# Fitting a minibinder to a DUF327 protein

A lone tyrosine is the only aromatic residue in this binding site, a mostly helical surface where arginines surround a strip of aliphatic side chains and a few acids. The target is a DUF327 domain-containing protein from an unclassified Bacillota bacterium, and the binder has 93 residues.

Target: MSMKVGRRRAEPGTVTTGRGTAWRGQARSTAFQDELRVRQAELQAETERTIADVDAAAARLRAELSLEALREYKEAIRQAVSAALARMYAVQAETGFGRGGRRRLLFVVRTIDAKLEEMTRMLLARERDNLALVARLDEIRGLLLDLYQ

Starting binder: PPPEEDEDEDEEEIQERFERMHEAYERFIERAERRLERNPDGDDSLALIEFLIDAFFEYHEEMDEALAPYYDRDGRFRFSERDRERFRRRRRD

A model of the two together, with the target as the first chain:
């Protein structure tokens, strides 16, 4: 039985090498976590900016009821959705929970698409239906916020 | 005041275009959702979602371009408050 112990003790140099590897692995893991935190903070700031842009575009659309305001509003929404998608790419290292976020993103965007189409039709058919327009703007804002929390 | 029938025809035509475009995208979305269900763990699933999102907004850009002839030079829809007042005067009394 002592020969088995001796052979195991003849490998302490591997343990020393393992220490060096553990140092590199720890440094890589810490650096990777820091890079991920910085990227996530940048993406969060971007999503906050895009929500603010959506609010500004919605306010302009309510005030002007014009094609230019409608197109700017749709573009602001596109940017907010793109920011949410970018967050999913950045945090997708393990897929378990990311899959639910993917389906939710698609469902929310489909719902927003339908409401944007309704708003376009309202602008064509009714010049003074501001109450219905405001309701759609509020609904879309709520849907966008759902994407971020 | 006979020319107002052209405005009603334009609105109906635009609505029909929206419906046709929406139906085409709806069929496409349903196919993509079934593809996602078959391969939910694939790296392609997020790219497919991104492609669908781009398609939704391209649909809206295309539709907004189709609406462009209905804007006045101030960027407002030609079905403006002034046009509506002309309709109100006809209807009034």
């Amino acid at each position: 039985m002592s020969m088995k112990v001796g052979r195991r003790r003849a490998e302490p140099g591997t343990v020393t090498t393992g220490r060096g590897t553990a140092w590199r692995g720890q440094a890589r893991s810490t650096a990777f976590q820091d890079e991920l935190r910085v990227r996530q903070a940048e993406l969060q700031a971007e999503t906050e900016r895009t929500i603010a842009d959506v609010d500004a575009a919605a306010a302009r659309l309510r005030a002007e009821l014009s094609l230019e305001a409608l197109r700017e509003y749709k573009e602001a929404i596109r940017q907010a959705v793109s920011a949410a998608l970018a967050r999913m790419y950045a945090v997708q290292a393990e897929t378990g929970f990311g899959r639910g976020g993917r389906r939710r993103l698609l469902f929310v965007v489909r719902t927003i698409d339908a409401k944007l189409e309704e708003m376009t039709r309202m602008l064509l058919a009714r010049e003074r239906d501001n109450l219905a327009l405001v309701a759609r703007l509020d609904e879309i804002r709520g849907l966008l916020l759902d994407l971020y929390q | 005041p006979p020319p107002e029938e052209d405005e009603d025809e334009d609105e109906e035509e635009i609505q029909e275009r929206f419906e046709r475009m929406h139906e085409a995208y709806e069929r496409f979305i349903e196919r993509a959702e079934r593809r996602l269900e078959r391969n939910p763990d694939g790296d392609d699933s997020l790219a497919l979602i991104e492609f669908l999102i781009d398609a939704f907004f391209e649909y809206h850009e295309e539709m907004d371009e189709a609406l462009a002839p209905y804007y006045d030079r101030d960027g407002r829809f030609r079905f403006s408050e002034r046009d509506r007042e002309r309709f109100r005067r006809r209807r009034r009394d």

Every structure and binding effect here is computed, not measured. Binder residues are spelled out, while target residues take three-letter names.

## Round 1

Histidine 22 to arginine, isoleucine 49 to glutamine and glutamate 65 to aspartate together have a positive predicted effect. Where the histidine only grazed Glu117, arginine forms salt bridges to Asp113 and Glu117. Position 49 trades packing against Arg102 and Leu105 for contact with Leu85 and a hydrogen bond to the Arg102 backbone. Aspartate 65 pairs with Arg71. Better charge matching may explain the gain, though the pose also shifts. All three are kept.

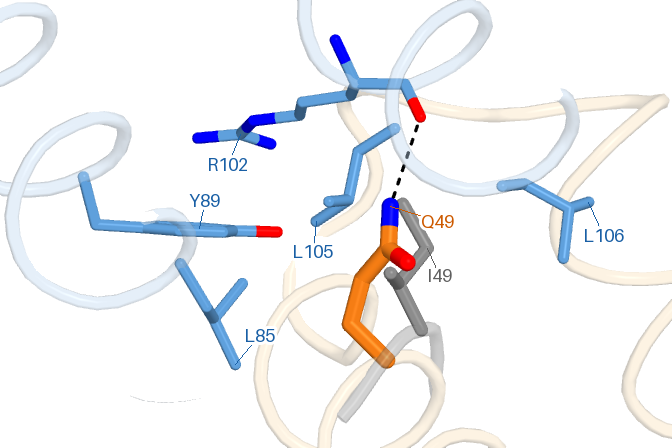
Isoleucine 49 to glutamine near Leu85, Arg102 and Leu105, with the old side chain gray, the new one orange and target residues blue. These views use one predicted model apiece and draw its polar contacts as dashes; the text counts only contacts that most of the models share.

## Round 2

With phenylalanine 56 to valine and alanine 68 to glutamate, the predicted effect is positive. The smaller valine, on the second helix, keeps contact with Val109 and adds Asp113. Glutamate reaches Arg71, making a salt bridge where alanine had no steady contact. Either could be responsible, and both carry forward.

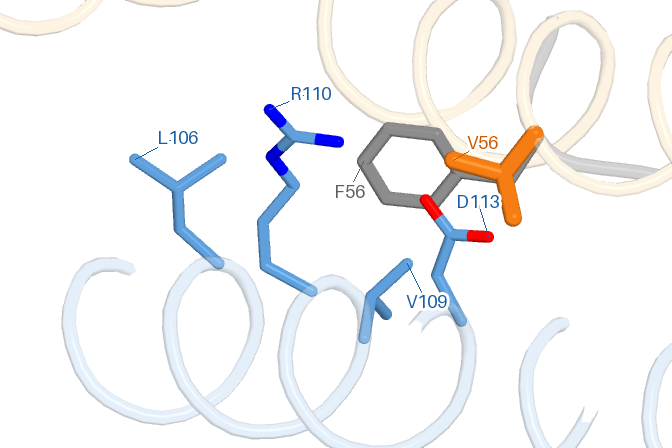
Phenylalanine 56 to valine beside Val109 and Asp113.

## Round 3

Phenylalanine 57 to tyrosine, histidine 60 to phenylalanine and phenylalanine 87 to glutamate give a strongly negative predicted effect. No reliable pose emerges. Previously, position 57 lay against Ile77, Arg78 and Leu116, histidine hydrogen-bonded to Lys74 and Asp113, and position 87 touched Leu124. A ring unable to make those hydrogen bonds is one plausible cause.

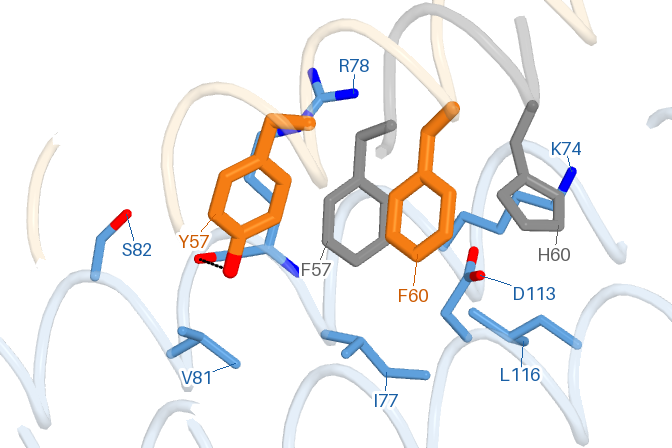
Histidine 60 to phenylalanine and phenylalanine 57 to tyrosine, with Lys74, Ile77 and Asp113.

## Round 4

The predicted effect of arginine 22 to methionine with aspartate 65 to arginine is strongly negative. Methionine merely brushes Glu117, losing both salt bridges, and position 65 lets go of Arg71 as the pose shifts. Putting a positive charge near that target arginine may be especially costly.

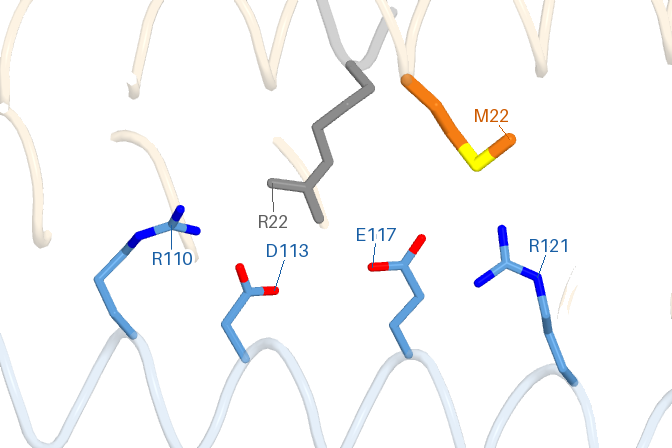
Arginine 22 to methionine near Asp113 and Glu117.

## Round 5

Methionine 63 to leucine, arginine 76 to glutamate and phenylalanine 87 to tyrosine are predicted to be neutral. Leucine keeps Thr120 but not Glu117, while positions 76 and 87 lose touch with Arg126 and Leu124, respectively. These contacts seem dispensable. The round 2 binder remains the best design so far.

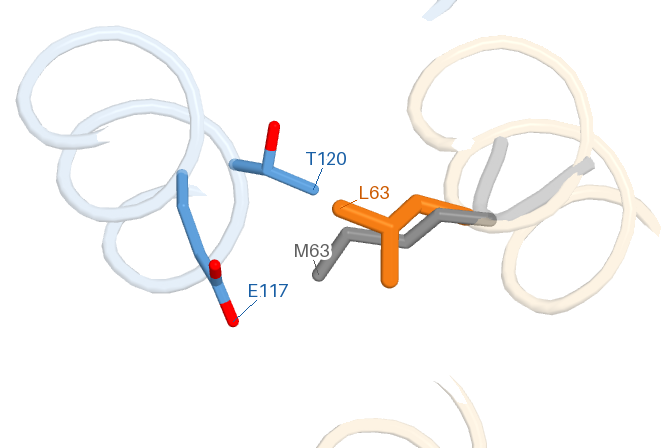
Methionine 63 to leucine beside Glu117 and Thr120.

## Round 6

For leucine 46 to glutamate, leucine 52 to lysine and arginine 76 to alanine, the predicted effect is negative. Glutamate pairs with Arg102 but gives up Leu85 and a backbone hydrogen bond to Tyr89. Lysine still touches Leu106 but brings its charge near Arg110, and position 76 stays marginal. The pose shifts, perhaps because charges suit these hydrophobic contacts poorly.

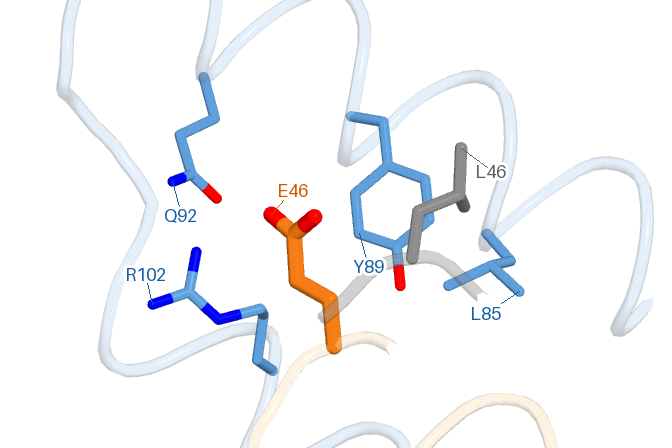
Leucine 46 to glutamate among Leu85, Tyr89 and Arg102.

## Round 7

Changing glutamate 26 to aspartate, glutamate 33 to aspartate and valine 56 to isoleucine has a negative predicted effect. Position 26 loses its salt bridge to Arg110, while position 33 keeps its own but leaves Leu106. Isoleucine retains Asp113 without Val109. The shorter acids may lack reach from the first helix.

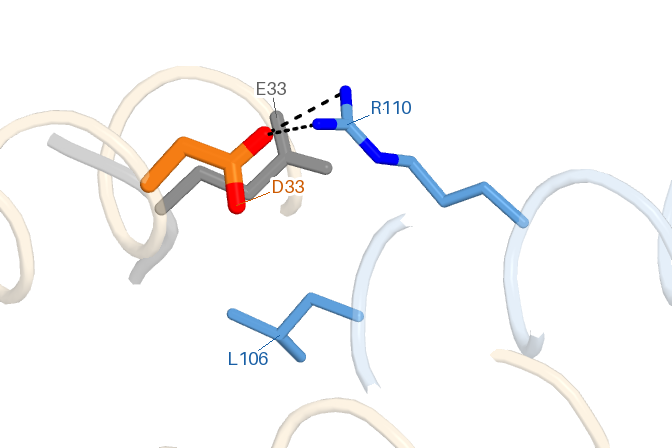
Glutamate 33 to aspartate near Leu106 and Arg110.

## Round 8

Arginine 22 to tyrosine, histidine 60 to tryptophan and tyrosine 71 to isoleucine come out neutral in the prediction. Tyrosine 22 replaces two salt bridges with packing on Glu117. Tryptophan loses the hydrogen bond to Lys74, keeps one to Asp113 and spreads onto Ile77 and Ile112. Position 71 still touches Leu67. In this shifted pose, added packing may offset the lost polar contacts.

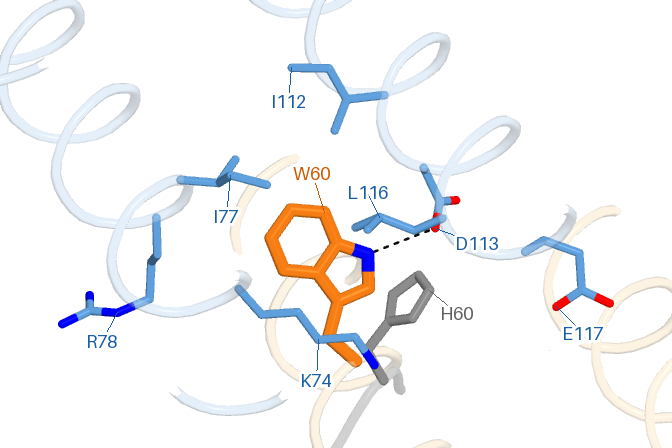
Histidine 60 to tryptophan among Lys74, Ile77, Ile112 and Asp113.

## Round 9

Tyrosine 59 to phenylalanine, histidine 60 to glutamine and arginine 91 to aspartate make little predicted difference. Phenylalanine still rests on Glu117, minus the hydrogen bond. Glutamine's amide, both donor and acceptor, preserves the bonds to Lys74 and Asp113, which probably explains its tolerance. Position 91 has no steady contact either way.

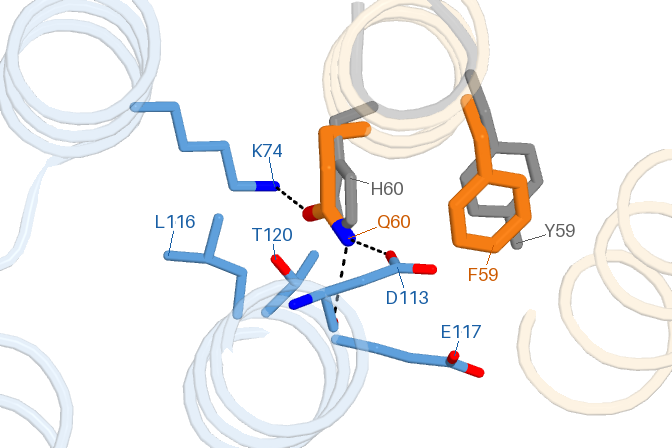
Histidine 60 to glutamine and tyrosine 59 to phenylalanine, with Lys74, Asp113 and Glu117.

## Round 10

The predicted effect is negative for leucine 46 to valine with phenylalanine 57 to arginine. Valine leaves Leu85 and Tyr89 for Arg102. Arginine loses Ile77 and Leu116, touching only the like-charged Arg78. The pose shifts, and losing two hydrophobic anchors is the likely cost.

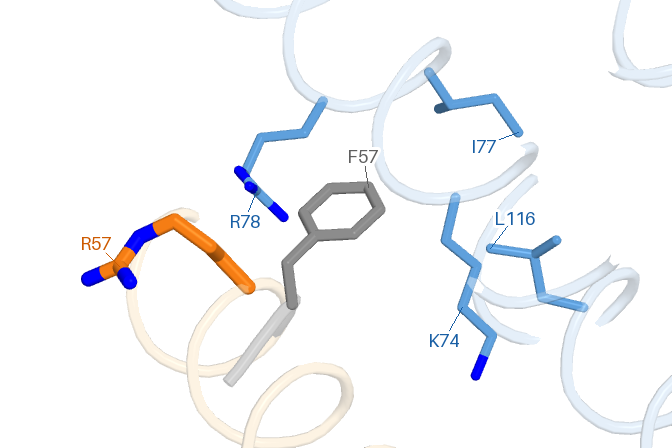
Phenylalanine 57 to arginine near Ile77, Arg78 and Leu116.

## Round 11

Glutamate 37 to alanine, isoleucine 53 to proline and tyrosine 59 to phenylalanine yield a negative predicted effect. Position 53 moves from Val81 and Leu85 to Leu105, Leu106 and Val109, position 59 loses Glu117, and position 37 has no steady contact before or after. Proline, lacking a backbone amide hydrogen, may distort the second helix.

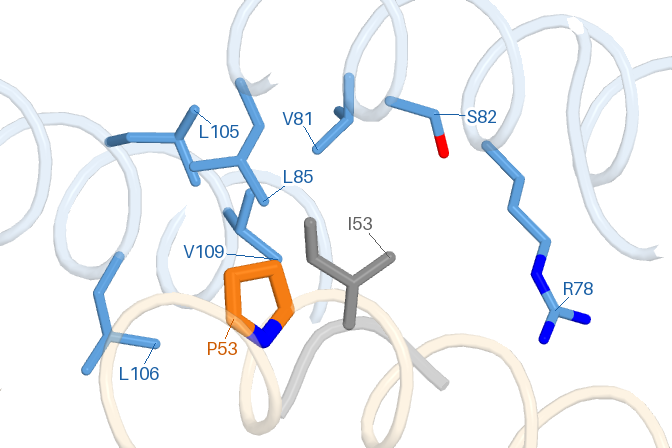
Isoleucine 53 to proline among Val81, Leu85, Leu105 and Val109.

## Round 12

With phenylalanine 87 to tyrosine and arginine 88 to lysine, the predicted effect is neutral. These third-helix positions release Leu124 and Ala125, respectively, suggesting that neither contact contributes much.

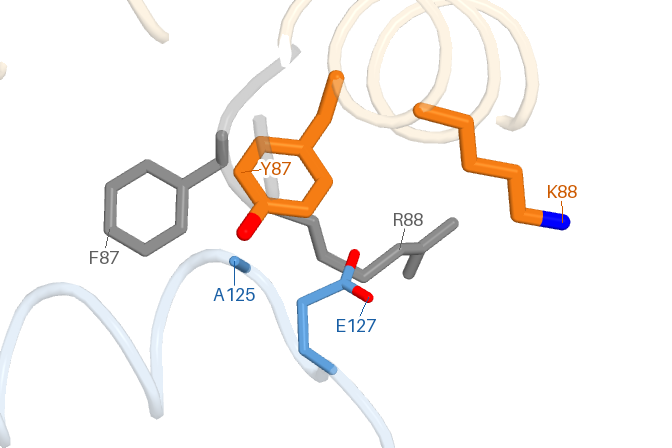
Phenylalanine 87 to tyrosine and arginine 88 to lysine near Ala125 and Glu127, with the old binder overlaid on the new pose.

## Round 13

Arginine 91 to asparagine and arginine 92 to tyrosine leave the prediction essentially unchanged. Neither arginine had a steady partner. Asparagine now touches Arg121, and tyrosine lies against Glu118 and hydrogen-bonds to its backbone. Extra contacts at the binder's tail apparently add little.

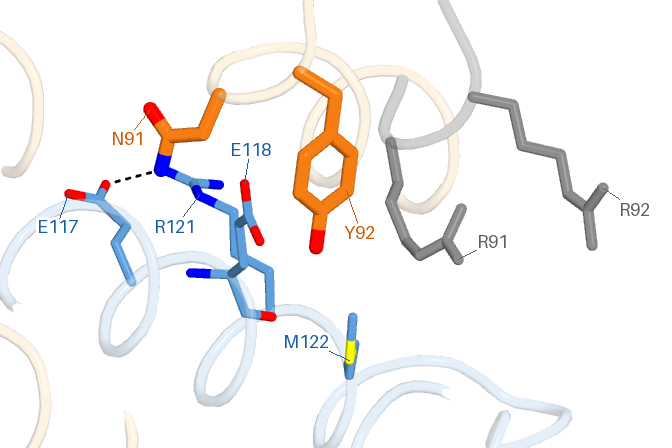
Arginine 91 to asparagine and arginine 92 to tyrosine near Glu118 and Arg121, with the old binder overlaid on the new pose.

## Round 14

Phenylalanine 18 to leucine, glutamate 33 to isoleucine and aspartate 74 to arginine have a positive predicted effect. Position 18, previously without steady contact, settles against Arg121. Isoleucine exchanges an Arg110 salt bridge and Leu106 contact for packing on Arg110, while leucine 36 takes up Leu106. Position 74 stays off the interface. The long aliphatic stems of target arginines may suit hydrophobic partners. All three join the best design so far.

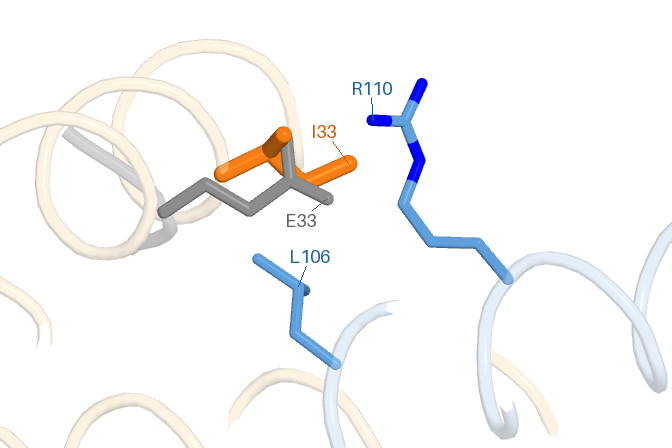
Glutamate 33 to isoleucine beside Leu106 and Arg110.

## Round 15

For histidine 60 to glutamine with tyrosine 71 to leucine, the predicted effect is negative. Glutamine keeps both hydrogen bonds but loses packing on Glu117, and phenylalanine 57 slips off Leu116. Leucine 71 gains Leu67. Since glutamine was tolerated in round 9, the contacts offer no clear explanation.

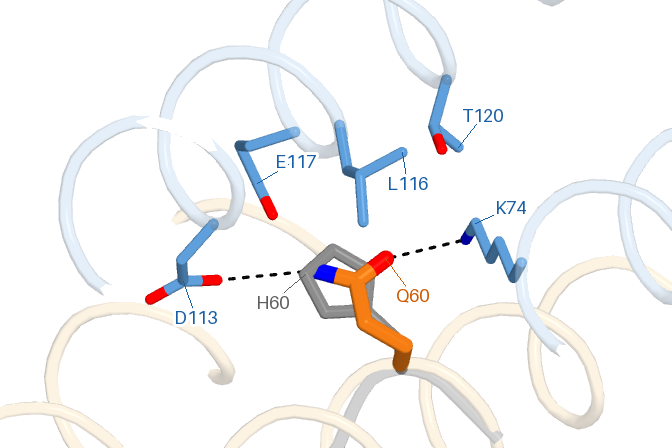
Histidine 60 to glutamine among Lys74, Asp113, Leu116 and Glu117.

## Round 16

Isoleucine 14 to glycine, leucine 46 to phenylalanine and methionine 63 to leucine produce a negative predicted effect. Phenylalanine preserves the Leu85 and Tyr89 contacts, while position 63 again loses Glu117. Position 14 has no steady target contact, but glycine may loosen the first helix, which loses contacts with Arg121 and Arg126 as the pose shifts.

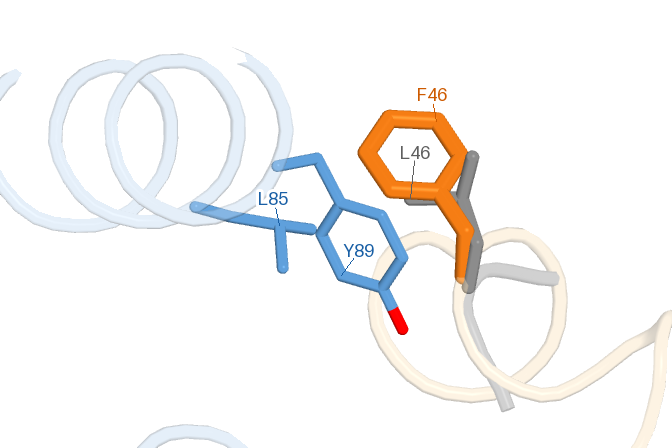
Leucine 46 to phenylalanine against Leu85 and Tyr89.

## What this target wants

The best design overall combines rounds 1, 2 and 14. Its modelled interface is confident, and it is predicted to be far better than the start.

Final binder: PPPEEDEDEDEEEIQERLERMREAYERFIERAIRRLERNPDGDDSLALQEFLIDAVFEYHEEMDDALEPYYDRRGRFRFSERDRERFRRRRRD

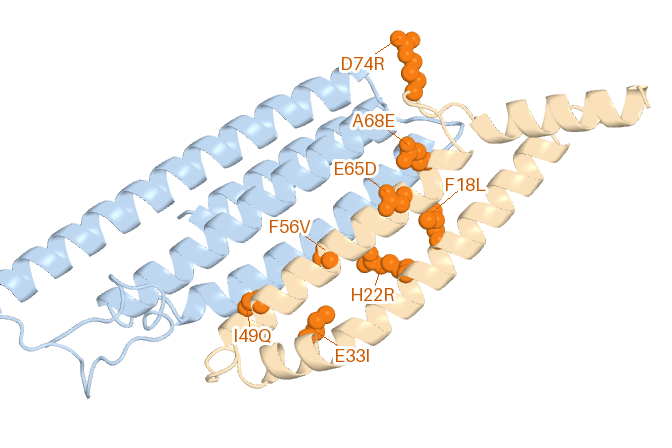
The final complex, target pale blue and binder pale orange, with side chains that differ from the start as orange spheres.

Although no change was tested alone, the predictions favor a hydrophobic face on the second helix: leucine 46 against Leu85 and Tyr89, isoleucine 53 against Val81 and Leu85, a compact valine 56, and phenylalanine 57 against Ile77 and Leu116. Position 60 suits a hydrogen-bonding side chain, with histidine linking Lys74 and Asp113, and glutamine 49 reaches the Arg102 backbone.

Around this core, they favor acids at 41, 54, 64 and 65 facing Arg102, Arg78, Lys74 and Arg71, more acids near Arg126, and arginine 22 facing Asp113 and Glu117. Aliphatic residues at 18 and 33 can lie along Arg121 and Arg110.

They argue against charges in the hydrophobic face, a positive residue at 65, and proline or glycine within the contacting helices. The third-helix changes in rounds 12 and 13 offer little either way.